Engineer: The target is a putative XRE family transcriptional regulator from Streptococcus: MALDQFVAERIQTLRKDFHLTQEQLAEAAGLDVSSIAKIERGERSNIKVNTLEKIVDAFGLSMSTFFQQHVHDKDENASNDLSFEKFQKTLLRLSPEKRKEYLKLFEAIVNVESMQY

The starting nanobody is: DVQLVESGGGLVQPGGSLRLSCAASGFTFSSYNMGWFRQAPGKEREFIGGITRPSGLTYYAVSVKGRFTISRDNSKNTLYLQMNSLRPEDTAVYYCAAAPDYFLKREESYDYWGQGTLVTVSS

Backbone model:
């Protein structure tokens, strides 16, 4: 899927999930009324980065989350992936020294359990 | 130290109204998307609606759309749920939750959770 097609489809999907008109989304993003319509129709294959950032921010997303394929609730595999991502976030909140220490402990636990089979 | 504390739950008659509050502390409230969830007895917890950061877009589950209204007051670090036209099937423990980076219906997307407040809709 081309990047511009992905962006257009993702914006439309999110907008419909929020039950917004294209005008309402444009207003929330601080854009001209026609901008969302042109993007969703694929008439603006050369979207400015700042324009995309405004739209993504209006949805309460980071740019990285906007580009993830697993934004929807329905995929059980996406739910499992989000659980691993939440664990990673928890570890990243630790100081670098504590994170390294806990990772060594987790690795040791996993290795002991494997050997005990 | 992050806290979310729901209040305003109680007993209400069918057709009545109730307003829940969620007081937040320990994080920059205006930088977080907020969601409301509920769990009825014997059922899985369900997403009922949310509001984007900082005072942005709202979303509602079909079961509550038109009856419930979500709002936030960033100056008071408080999330609100106005519930109108309450039905017995709205009886549940109601939870608020916060997600800093993205707004999804999935519980795994939310970093912080309140303890819940009970709403009972009965004659």
């Amino acid at each position: 899927m081309a990047l511009d097609q992905f962006v257009a489809e993702r914006i439309q999907t999110l907008r419909k999930d929020f039950h917004l008109t294209q005008e309402q989304l444009a207003e929330a993003a601080g854009l001209d009324v026609s901008s969302i319509a042109k993007i969703e129709r694929g008439e603006r294959s050369n979207i400015k980065v700042n324009t995309l950032e405004k739209i993504v921010d209006a949805f309460g997303l980071s740019m990285s989350t906007f580009f993830q394929q697993h934004v929807h609730d329905k995929d059980e595999n996406a739910s499992n992936d989000l659980s691993f991502e939440k664990f990673q976030k928890t570890l990243l909140r630790l100081s670098p020294e504590k994170r390294k220490e806990y990772l060594k402990l987790f690795e040791a636990i996993v290795n002991v359990e494997s050997m005990q089979y | 130290d992050v806290q979310l504390v729901e209040s305003g739950g109680g007993l209400v008659q069918p057709g009545g109204s109730l307003r829940l509050s969620c007081a937040a502390s320990g994080f920059t409230f205006s930088s977080y998307n907020m969601g409301w969830f509920r769990q009825a007895p014997g059922k899985e917890r369900e997403f009922i609606g949310g509001i984007t950061r900082p005072s942005g877009l709202t979303y509602y589950a079909v079961s509550v759309k038109g009856r419930f209204t979500i709002s936030r007051d960033n100056s008071k670090n408080t999330l609100y749920l106005q519930m109108n036209s309450l039905r017995p099937e709205d009886t549940a423990v109601y939870y608020c939750a916060a997600a800093p980076d993205y707004f999804l219906k999935r519980e795994e997307s939310y970093d912080y959770w309140g303890q819940g407040t009970l709403v009972t809709v009965s004659s």

Analyst: All structures and binding effects here come from computation rather than measurement.

Engineer: Numbering each chain sequentially, is changing the binder's Phe103 to Ala and Arg106 to Leu an upgrade?

Analyst: No, more of a predicted sidegrade, so the starting design remains our template. In CDR3, Ala103 gives up contact with target Phe18. Leu106 still touches target Leu82 but trades Asp73 and Asp75 for His72. Binder Arg53 also loses its salt bridge to target Asp57. The contacts don't explain why these losses are tolerated.

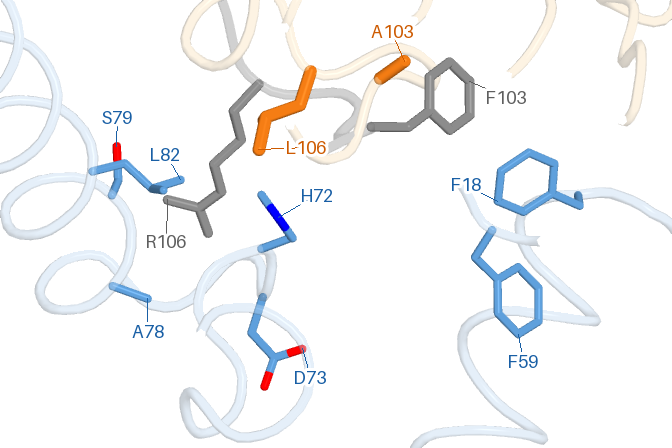
Phe103 to Ala and Arg106 to Leu, with old side chains gray, new ones orange, and target residues including Phe18, His72 and Leu82 blue. Dashes in these pictures mark polar contacts in a single prediction; the text counts only contacts that most of the models share.

Engineer: Is Tyr59 to Asn with Phe103 to Tyr an upgrade or a downgrade?

Analyst: A predicted upgrade, and both changes enter the template. In CDR2, Tyr59 lay against target Asp17, Phe18 and His19. The smaller Asn keeps the Phe18 contact and hydrogen-bonds to Asp17's backbone. Either ring at binder position 103 touches target Phe18. This mutant alone can't apportion the credit.

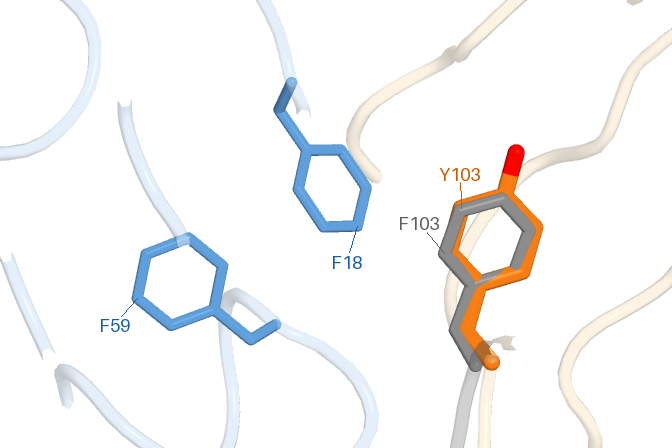
Phe103 to Tyr, with target Phe18 and Phe59.

Engineer: What's Asp101 to Val likely to do to binding?

Analyst: Likely diminish it greatly, so Asp stays. This CDR3 residue hydrogen-bonds to target Ser62, including its backbone, and to Thr65. Valine's side chain can't accept hydrogen bonds, which may be why the mutant has no reliable placement on the target.

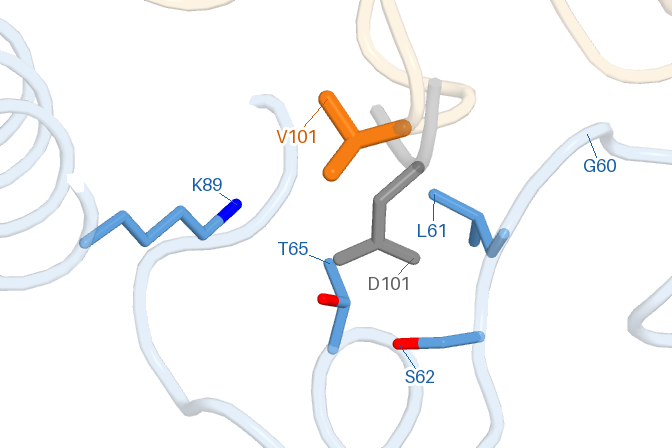
Asp101 to Val, overlaid on the template's pose, with target Ser62 and Thr65.

Engineer: Would ordering Tyr102 to Gly give me a better binder than I have now?

Analyst: Yes, a far better one by prediction, and it becomes the template. Tyr102 rested on target Thr65 and Leu82, whereas Gly forms a backbone-to-backbone hydrogen bond with Gly60 in a target loop. Neighbouring binder Tyr103 gains a hydrogen bond to target Arg10 and contacts with Leu14 and Leu61, though binder Glu108 loses its bond to target Ser79. Removing the ring plausibly lets CDR3 settle closer.

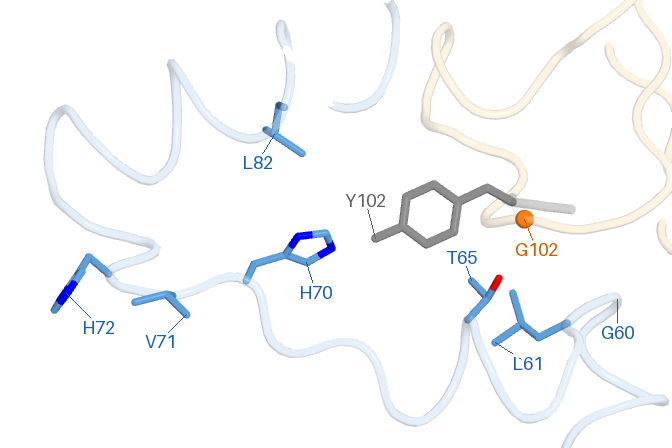
Tyr102 to Gly, with target Gly60, Leu61, Thr65 and Leu82.

Engineer: I'm tempted to drop Glu107 to Tyr from the panel. Would that mean missing a better binder?

Analyst: No, it's predicted to bind about the same, so the template stands. Neither residue at this CDR3 position makes lasting contact with the target, which probably explains the indifference.

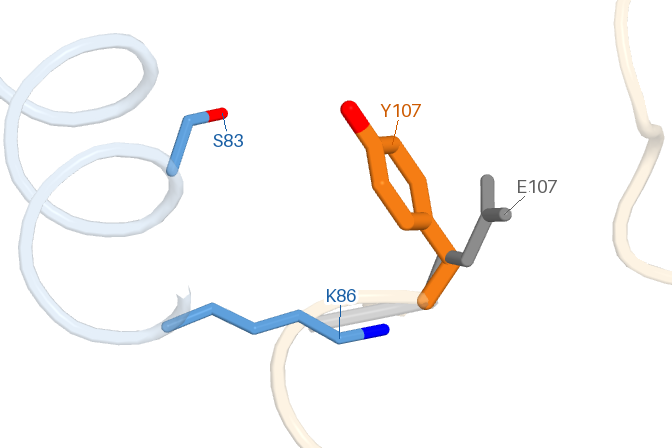
Glu107 to Tyr, with target Ser83 and Lys86.

Engineer: Is Asn59 to Tyr an upgrade?

Analyst: No, a predicted downgrade, so we keep Asn. Tyr touches target Asp17 and Phe18 but lacks Asn's hydrogen bonds to Asp17's side chain and backbone. Binder Lys105 also loses its salt bridge to that aspartate. This reversal isolates position 59 and suggests that a compact amide suits the spot better than a ring.

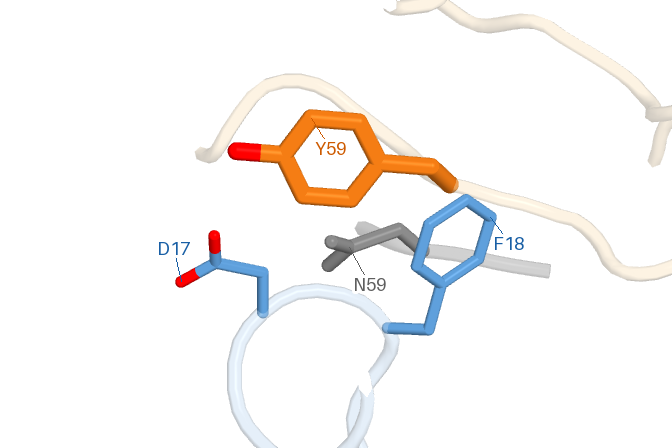
Asn59 to Tyr, with target Asp17 and Phe18.

Engineer: Is the mutant with Asn33 to Phe and Pro100 to Thr an upgrade or a downgrade?

Analyst: A large predicted downgrade, and neither change is kept. Asn33 in CDR1 hydrogen-bonds to the backbone of target Gly60, which Pro100 in CDR3 only grazes. The mutant yields no dependable bound structure. Phe may crowd the target loop while forfeiting that bond, or losing proline may reshape CDR3, but their effects can't be separated.

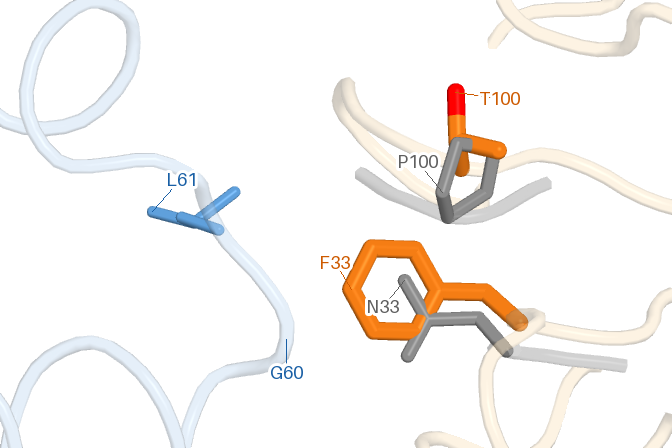
Asn33 to Phe and Pro100 to Thr, with target Gly60 and Leu61.

Engineer: What's Pro54 to Ser likely to do to binding?

Analyst: Likely enhance it, and Ser joins the template. Pro54 in CDR2 had no persistent target contact, while Ser hydrogen-bonds to Asp57 on a target helix. Binder Ser55 and Leu57 also gain contact with target Ala58. A hydroxyl is a natural partner for a carboxylate, and releasing proline's constraint may help the loop fit.

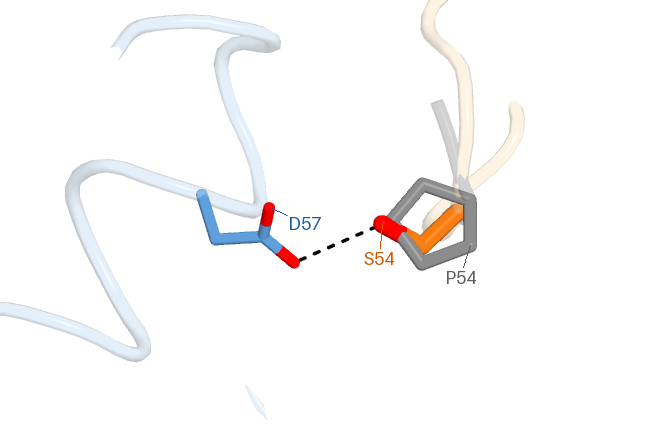
Pro54 to Ser, with target Asp57.

Engineer: Would ordering Thr52 to Asn give me a better binder?

Analyst: No, a worse one is expected, so Thr stays. Both sit against target Phe18, Phe59 and Gly60 and hydrogen-bond to Ala58's backbone. Asn adds a bond to Phe59's backbone, and binder Ser54 and Lys105 gain contacts too. Those gains don't explain the decline, though Thr's branched shape may fit this part of CDR2 better.

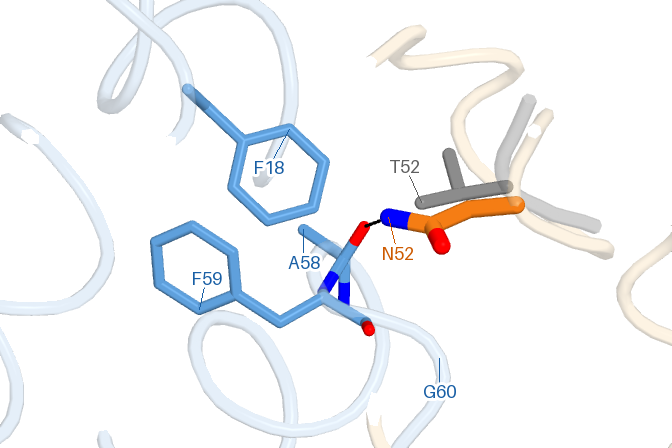
Thr52 to Asn, with target Phe18, Ala58, Phe59 and Gly60.

Engineer: If I drop Arg53 to Lys from the panel, am I missing a better binder?

Analyst: No, computed binding is about the same, and the template keeps Arg. In CDR2, Arg53 forms a salt bridge with target Asp57 and hydrogen-bonds to the backbones of Gly60 and Leu61. Lys merely rests against Gly60, so those polar contacts may contribute less than their appearance suggests.

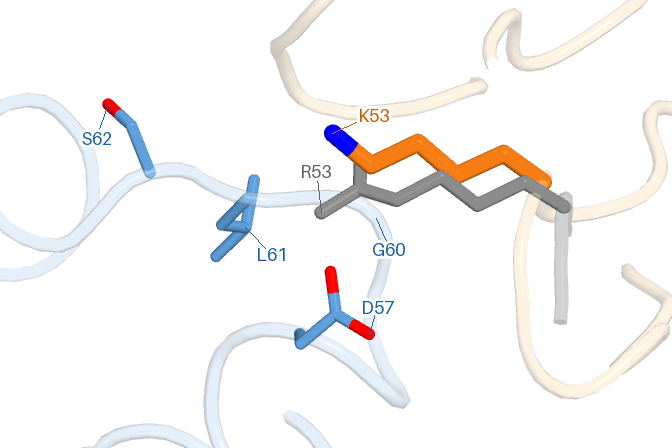
Arg53 to Lys, with target Asp57, Gly60 and Leu61.

Engineer: Is Thr52 to Lys with Ser54 to Ala an upgrade?

Analyst: No, a severe predicted downgrade, so the template holds. The mutant can't be placed on the target with confidence. Lys may be too long and charged for Thr's spot beside target Phe18 and Phe59, while Ala lacks the hydroxyl for bonding to target Asp57. Either or both could be responsible.

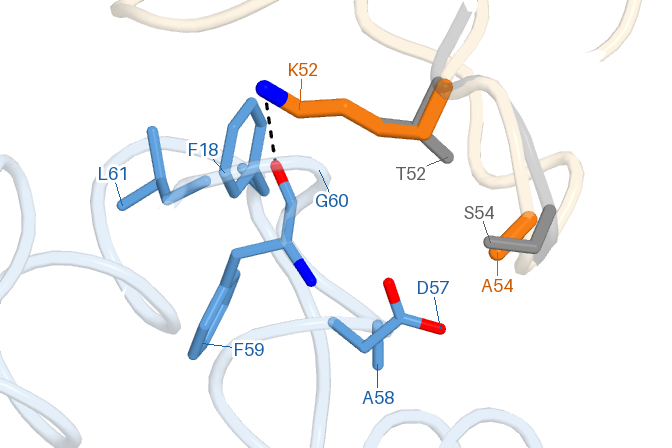
Thr52 to Lys and Ser54 to Ala, with target Phe18, Asp57 and Phe59.

Engineer: Is Leu57 to Ile with Asn59 to Tyr an upgrade or a downgrade?

Analyst: A modelled downgrade, and neither is carried forward. In CDR2, Ile preserves Leu's contacts with target Phe18, Leu20, Ala28 and Ala58. The hydrogen bonds from binder position 59 to target Asp17 vanish again, as does binder Lys105's salt bridge. Tyr59 was unfavorable alone and could account for this, leaving Ile's own effect unknown.

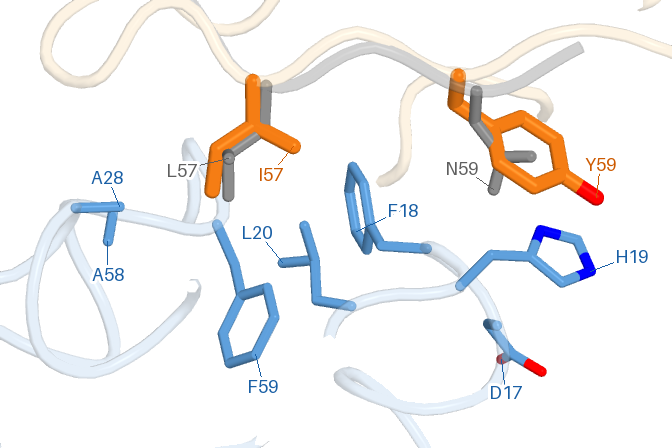
Leu57 to Ile and Asn59 to Tyr, with target Asp17, Phe18, Leu20 and Ala28.

Engineer: What's Gly102 to Tyr likely to do in the current template?

Analyst: Likely diminish binding, so Gly stays. Tyr retains the backbone bond to target Gly60 and adds contact with Phe18. However, binder Thr52 and Leu57 lose their contacts with target Ala58, and binder Asn59 loses a bond to target Asp17. The ring's bulk seems to disturb how CDR2 sits.

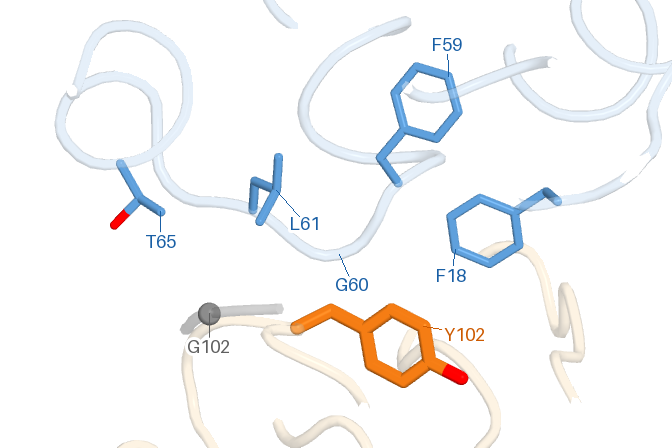
Gly102 to Tyr, with target Phe18, Gly60 and Thr65.

Engineer: Would ordering Gly102 to Ala give me a better binder?

Analyst: No, an equivalent one by prediction, so the template is unchanged. Ala keeps the backbone bond to target Gly60, although binder Arg53 and Glu108 lose hydrogen bonds to target Gly60 and Lys89, respectively. The position appears to need a small residue, though not necessarily glycine.

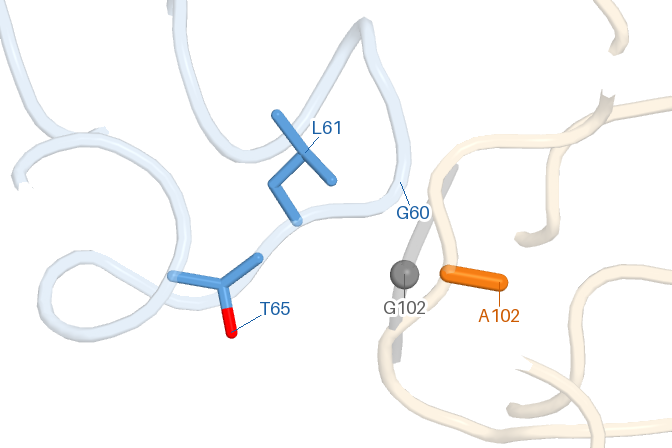
Gly102 to Ala, with target Gly60, Leu61 and Thr65.

Engineer: Would leaving out Leu57 to Trp mean missing a better binder?

Analyst: No, drop it and keep Leu, because predicted binding declines. Trp covers the same hydrophobic patch and also reaches target Leu25 and Phe59. But binder Thr52 loses its bond to target Ala58 and its contact with Gly60, suggesting that the large ring displaces its neighbours.

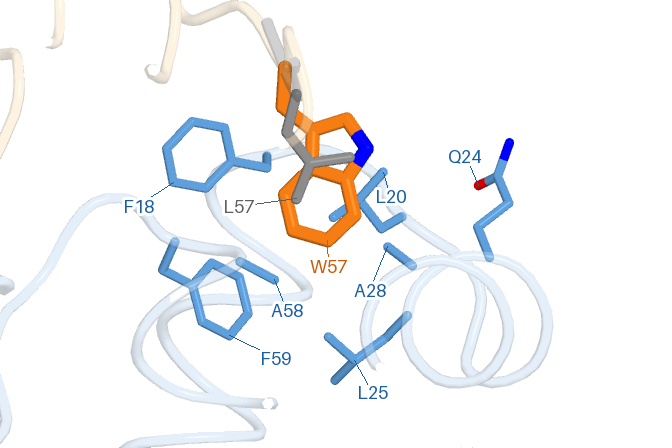
Leu57 to Trp, with target Phe18, Leu20, Leu25, Ala58 and Phe59.

Engineer: Is Arg106 to Trp an upgrade?

Analyst: No, a predicted sidegrade, so Arg stays. Arg106 lies against target Val71 and Leu82 and forms a salt bridge with Glu85. Trp instead touches and hydrogen-bonds to target His72. Binder Glu108 also gains a bond to that histidine, while binder Tyr103 loses contact with target Val71. The gains and losses may roughly cancel.

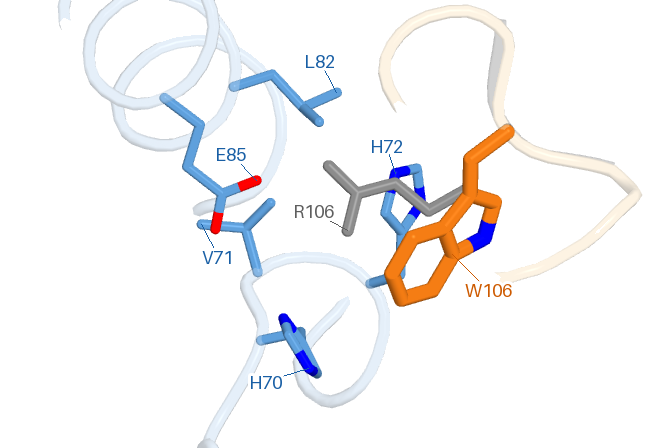
Arg106 to Trp, with target Val71, His72, Leu82 and Glu85.

Engineer: Which design comes out best overall?

Analyst: The one combining Pro54 to Ser, Tyr59 to Asn, Tyr102 to Gly and Phe103 to Tyr. It's predicted to bind far better than the start, with a confidently modelled interface. Its sequence is: DVQLVESGGGLVQPGGSLRLSCAASGFTFSSYNMGWFRQAPGKEREFIGGITRSSGLTNYAVSVKGRFTISRDNSKNTLYLQMNSLRPEDTAVYYCAAAPDGYLKREESYDYWGQGTLVTVSS

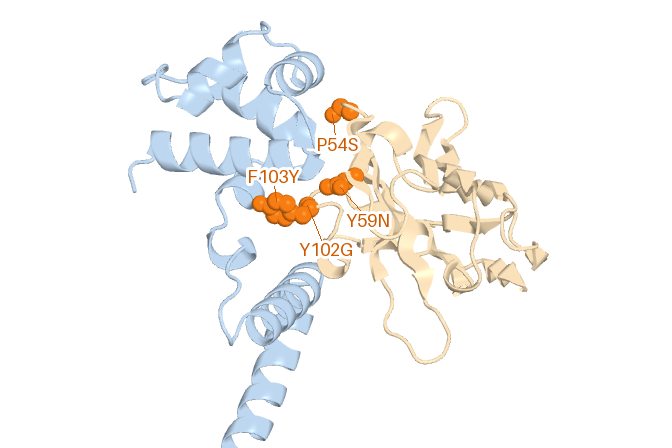
The final complex, with the target pale blue, the binder pale orange and side chains that differ from the start as orange spheres.

Engineer: What does this target want from a binder?

Analyst: The predictions favor close hydrogen bonding around the target's Gly60 to Ser62 loop, using binder Asn33, Asp101 and a small residue, Gly or Ala, at 102. They also favor compact polar partners for the target's aspartates: Ser54 for Asp57, and Asn59, supported by Lys105, for Asp17.

The hydrophobic patch around target Phe18 suits the moderate size of binder Thr52 and Leu57. Binder Tyr103 lies against target Leu14, Leu61 and their surroundings, though its own contribution isn't isolated. Binder positions 53, 106 and 107 tolerate the replacements tried.

In the binder, the predictions argue against Trp at 57, Tyr at 59 or 102, Asn at 52 and especially Val at 101, as well as the pairs Phe33 with Thr100 and Lys52 with Ala54. Overall, they favor side chains that fit without disturbing their neighbours, even over ones that touch more of the target.